# Designing a minibinder for a WYL domain

How can a helical binder cover greasy side chains while also satisfying the charged and polar groups beside them? The target, a WYL domain-containing protein from Planctomycetota, poses this problem with a site that mixes all three across strands, helices and loops.

Target sequence: MADSIRRILTQAARRSDDLVVQFDYCDAKGQTTRRVVSPIRFVSQDRFLGLCLCREEPRQFYLDRCSNAELLNAADVLMPMPMLATAG

The starting minibinder, 93 residues long: MVEELKKRLDKLLEEIKNGEVSSDEFLFKLFLIMNRFFEIAEYISKEEFKNIIKETKEFLKNNVSPEDYERFSEQLDRDEKIFNKFHDFFKSQ

Every structure and binding effect here is plausible, but computed rather than measured. Each design is compared with the reference, the best design so far, beginning with the starting sequence. Target residues are labelled as such; all others belong to the binder, which meets the site mainly through helices 2 and 4.

## Design 1

What happens when E25R and R78E reverse two charges?

Result: The pair is predicted to weaken binding. E25, on helix 2, only grazes target M79, but R78, on helix 4, forms a salt bridge with target E56. Glutamate there could replace attraction with repulsion, although the model gives no reliable placement to confirm this.

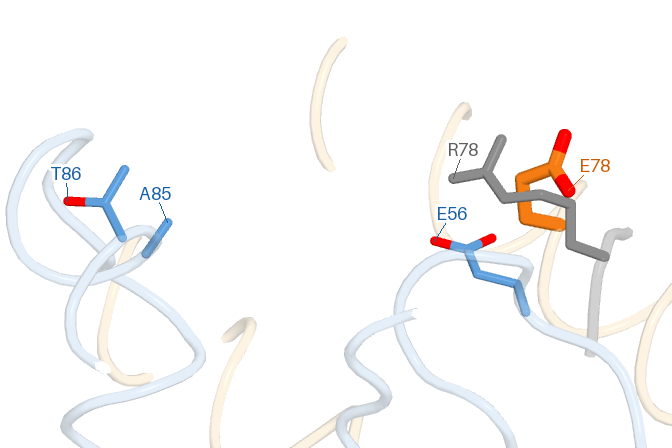
R78E near target E56, with the old side chain gray, the new one orange and target residues blue. In every panel, a dashed line is a polar contact in that particular model; the text follows the consensus of the predictions, so the two can differ.

## Design 2

How do F31L, E39H and R78A fare together?

Result: They are expected to hurt. On helix 2, F31 rests against target S38, L51, L53 and L78, while E39 brushes target I40 and R41. The new binding geometry is uncertain, so blame cannot be assigned, but alanine at 78 cannot keep the salt bridge to target E56.

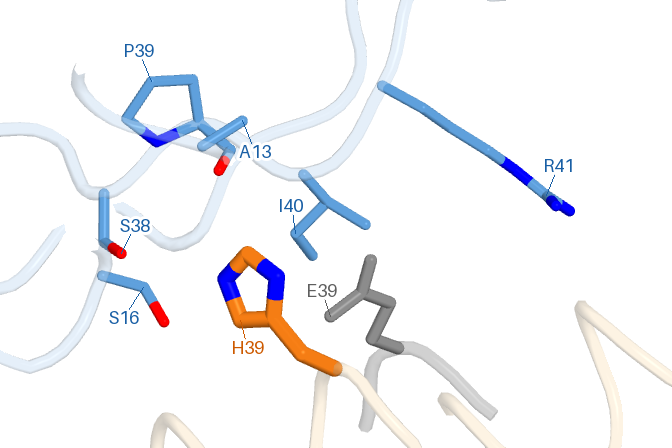
E39H beside target S16, P39, I40 and R41.

## Design 3

What follows from replacing two arginines through R8Y and R36S?

Result: The changes are predicted to be deleterious. R8, on helix 1, and R36, on helix 2, both pair with target D17, and R36 also hydrogen-bonds to target S16. No dependable complex emerges, but removing both positive charges plausibly leaves this acidic loop poorly matched.

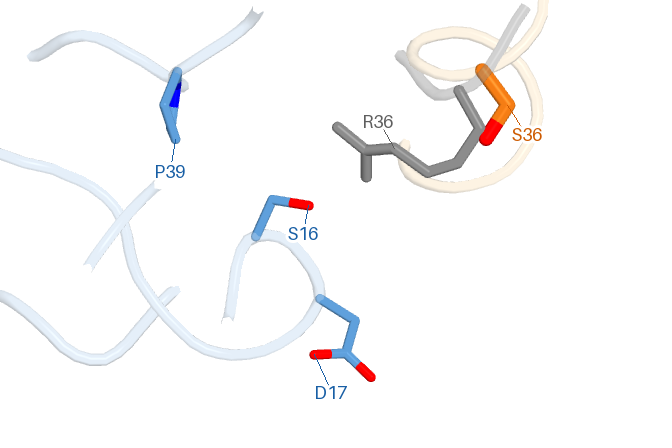
R36S near target S16, D17 and P39.

## Design 4

What is the effect of L32T, Q75F and K85Q?

Result: This combination is expected to help, and it becomes the reference. T32 lies against target D17 as leucine did, and Q85 keeps lysine's contact with target P58. F75 gives up a faint touch on target E56 and finds no lasting partner. A polar threonine may suit the aspartate better, but the contacts do not explain the gain.

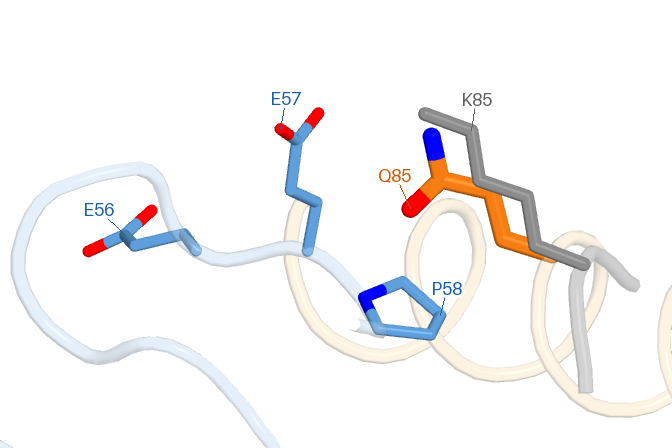
K85Q beside target E56, E57 and P58.

## Design 5

How does helix 2 respond to F28I, F31Y and F38L?

Result: Predicted binding weakens sharply. I28 keeps target A75 and M79 but loses target A74 and L78. Y31 holds target L53 and L78 while losing target S38 and L51. L38 settles against target I40, and the E39 backbone gains a hydrogen bond to target R41. These gains seem unable to offset thinner coverage of the hydrophobic patch, though no change is tested alone.

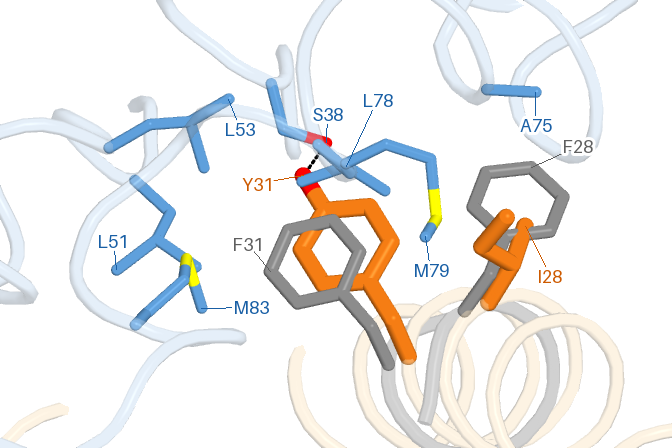
F31Y and F28I among target L51, L53, A75, L78 and M79.

## Design 6

What do N35V and E74S do?

Result: They are predicted to strengthen binding, and both carry forward. V35 surrenders asparagine's hydrogen bond to target S38 and its packing on target I40, making only light contacts. S74 just skims target A87 and G88. Nearby, F31 loses target S38, while E39 gains hydrogen bonds to target S16 and, through its backbone, target R41. The benefit may therefore come indirectly, from how helix 2 sits.

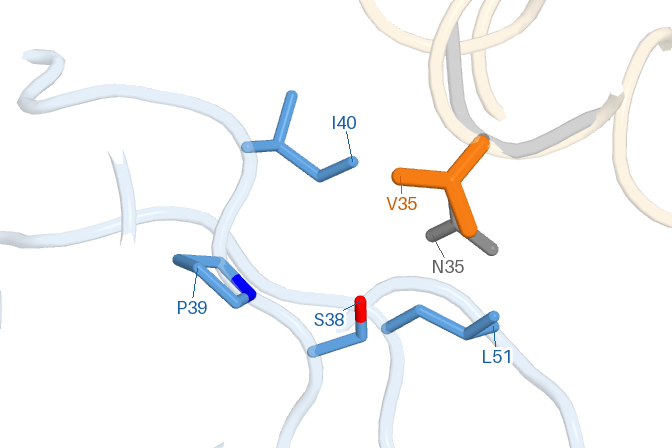
N35V facing target S38, P39, I40 and L51.

## Design 7

How do Q85V, F86R and F90Y affect helix 4?

Result: The set is expected to hurt badly. In the reference, Q85 meets target P58, F86 covers target I40, L49, L51 and P58, and F90 lies on target R41 and L49. The variant cannot be placed with confidence. Putting arginine's charge on the greasy strand surface is a likely cost, and tyrosine's hydroxyl may add another.

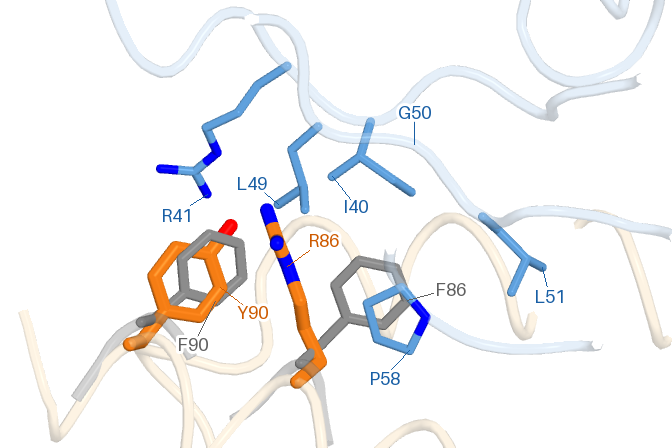
F86R and F90Y, laid onto the earlier design's pose, near target I40, R41, L49, L51 and P58.

## Design 8

What if R71I and R78Y replace two arginines on helix 4?

Result: The predicted effect is strongly deleterious. R71 scarcely reaches target A85, whereas R78 pairs with target E56 and hydrogen-bonds to the backbone of target M83. Tyrosine cannot supply that charge, which makes it the likelier cause, although the new arrangement is unresolved.

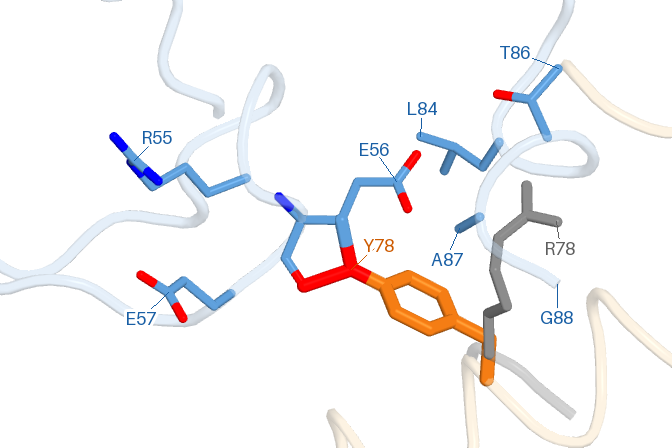
R78Y near target R55, E56 and E57.

## Design 9

What comes of E39Q, E42D and F86V?

Result: The trio is predicted to be strongly beneficial and becomes the reference. Q39 keeps glutamate's contacts with target S16, I40 and R41 and adds hydrogen bonds to the backbone of target A13 and P39. An amide can donate to backbone carbonyls, which a carboxylate cannot. D42 preserves the salt bridge to target R41, while V86 retains target I40 and P58 but releases target L49 and L51.

Elsewhere, R36 gains the backbone of target R14, F31 regains target S38, and F38 shifts from target L51 to I40. F31 loses target L84, and I82 loses target E56. Glutamine offers the clearest explanation, but the credit is shared.

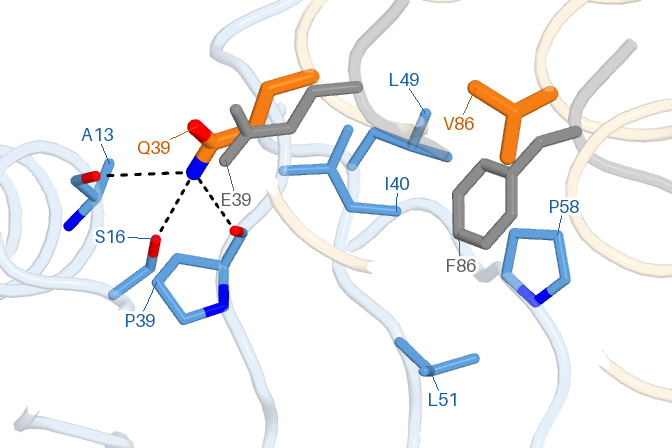
E39Q and F86V with target A13, S16, P39, I40 and P58.

## Design 10

How does the new reference take Q39M, I82V and V86A?

Result: These changes are expected to weaken binding greatly. M39 lies against target A13 and I40 and keeps its backbone bond to target R41, but the side-chain hydrogen bonds vanish. V82 keeps target L51 and adds target P58, while A86 loses target I40 and hardly reaches target P58. Lost polar bonds and an underfilled space at 86 could both contribute.

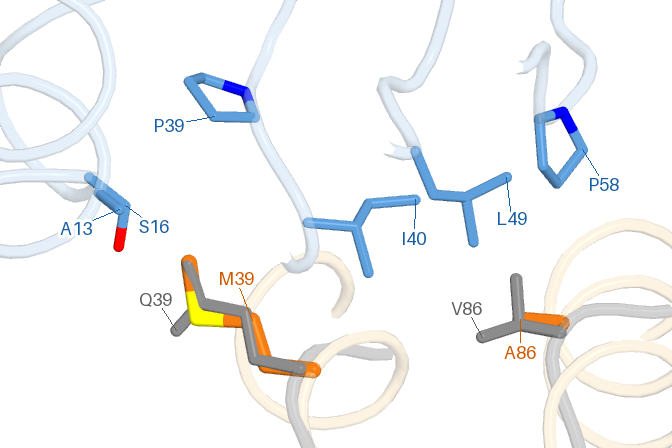
Q39M and V86A near target A13, S16, P39, I40 and P58.

## Design 11

What is the outcome of Q85L and F90K?

Result: Together they are predicted to be deleterious. L85 meets target P58 just as glutamine does. K90, however, loses the ring's packing on target R41 and L49, and the salt bridge from D42 to target R41 disappears. Lysine probably makes a poor neighbor for that arginine and a poor cover for the leucine.

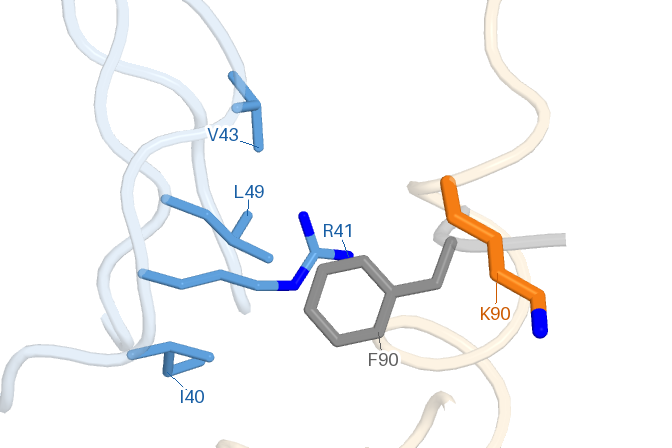
F90K near target R41, V43 and L49.

## Design 12

What do V35N, S74D and F75Q bring?

Result: They are expected to hurt. N35 forms hydrogen bonds to target S16 and S38, which valine only brushes. D74 has no stable partner, Q75 grazes target E56, and I82 regains contact with that residue. The added contacts do not explain the loss. Still, the outcome agrees with design 6, where removing asparagine at 35 and an acid at 74 accompanies a gain.

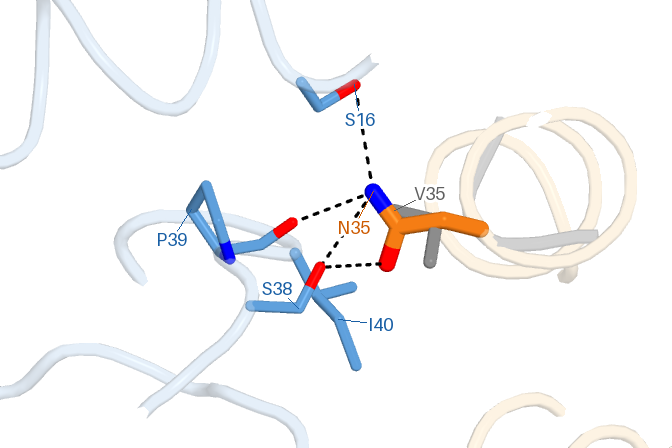
V35N beside target S16, S38, P39 and I40.

## Design 13

How do F31L and R36K compare with the reference?

Result: The pair is predicted to be neutral, and the reference stays. L31 keeps only target L78. K36 retains the hydrogen bonds to target R14 and S16 but loses the salt bridge to target D17, and Q39 lets go of target S16. New packing of V35 on target S38 and I82 on target E56 may compensate. Neither the ring at 31 nor this salt bridge appears essential.

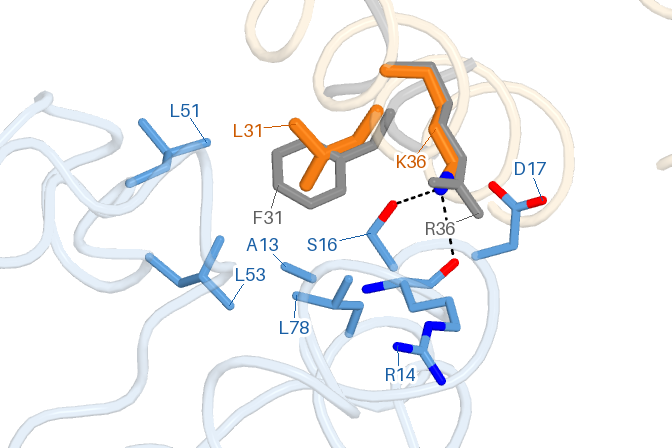
R36K and F31L with target R14, S16, D17, L51, L53 and L78.

## Design 14

What happens with F28L, R78F and F90Q?

Result: The model predicts weaker binding. L28 loses target A74, F78 touches target E56 and M83 without a salt bridge, and Q90 leaves target R41 and L49. D42 also loses target R41, F31 loses target L53, and V86 loses target I40. Fresh contacts from D24 to target M79, and from F31 and F75 to target M83, apparently cannot make up for these scattered losses.

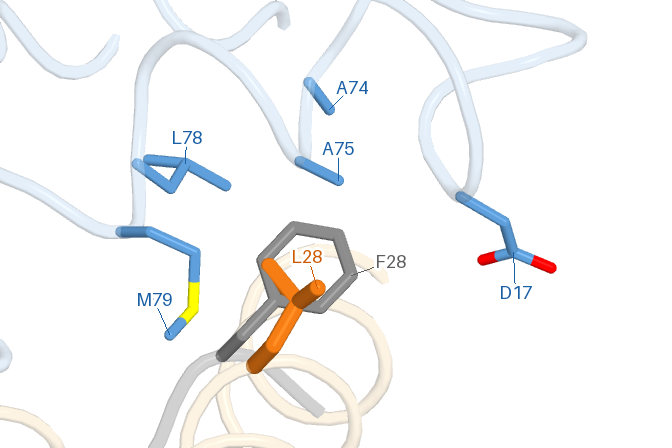
F28L beside target A74, A75, L78 and M79.

## Design 15

What is the effect of F31K and F75I?

Result: The expected effect is neutral, so neither is kept. K31 loses target S38, L51 and L53, but still lies against target L78 and forms a salt bridge with target E56. That ion pair may repay the lost packing. I75, like phenylalanine, has no persistent target contact.

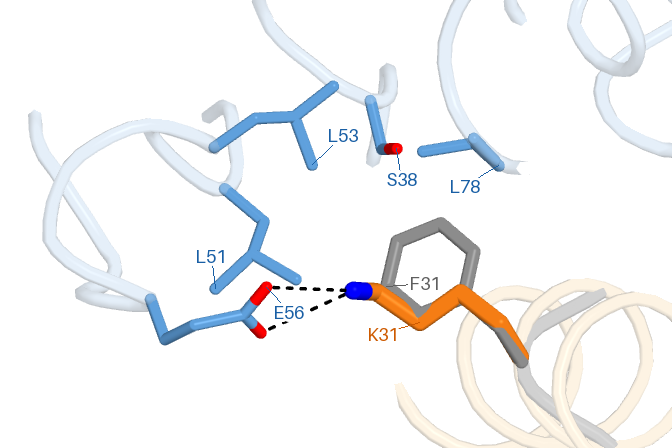
F31K among target S38, L51, L53, E56 and L78.

## Design 16

How do Q39E, D42P and F90Y fare?

Result: They are predicted to be severely deleterious. No trustworthy placement is found, so the reasons are inferred. E39 cannot donate glutamine's hydrogen bonds to the backbone of target A13 and P39. Proline removes the charge that pairs with target R41 and may distort helix 2. Y90 adds a hydroxyl where phenylalanine meets target R41 and L49.

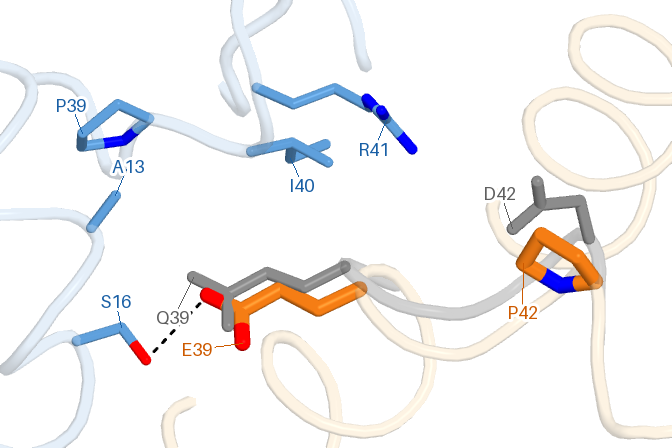
Q39E and D42P near target A13, S16, P39, I40 and R41.

## What this target wants

Design 9 is the best overall, predicted to bind far better than the start and with a confidently modelled interface. It carries L32T, N35V, E39Q, E42D, E74S, Q75F, K85Q and F86V.

Final sequence: MVEELKKRLDKLLEEIKNGEVSSDEFLFKLFTIMVRFFQIADYISKEEFKNIIKETKEFLKNNVSPEDYERFSSFLDRDEKIFNQVHDFFKSQ

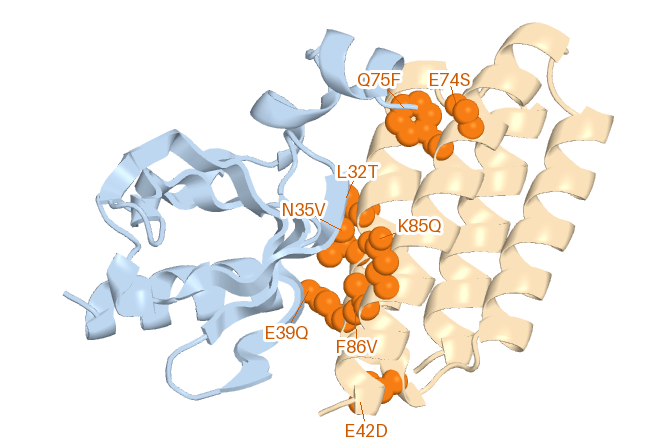
The final complex, with the target pale blue, the binder pale orange and side chains that differ from the start as orange spheres.

Because the changes come in groups, individual preferences remain inferences. Along the target's polar edge, the predictions favor glutamine at 39, which bonds to target S16 and the backbone of target A13 and P39. They also favor complementary charges: R8 by target D17, arginine or lysine at 36 by the same loop, an acid at 42 for target R41, and R78 for target E56.

On the hydrophobic surfaces, the predictions favor F28 against the helical patch around target A75, L78 and M79, and F90 over target R41 and L49. I82 on target L51 and the unvaried F89 on target V43, L49 and Q60 complete the cover. Position 86 seems best served by a modest hydrophobe such as valine, and 35 by valine over asparagine. Position 31 is more forgiving, with leucine and lysine each appearing in a neutral design.

The predictions argue against removing the charge at 78, stripping both positive charges from beside target D17, replacing F28 or F90, or putting arginine or alanine at 86 or proline at 42.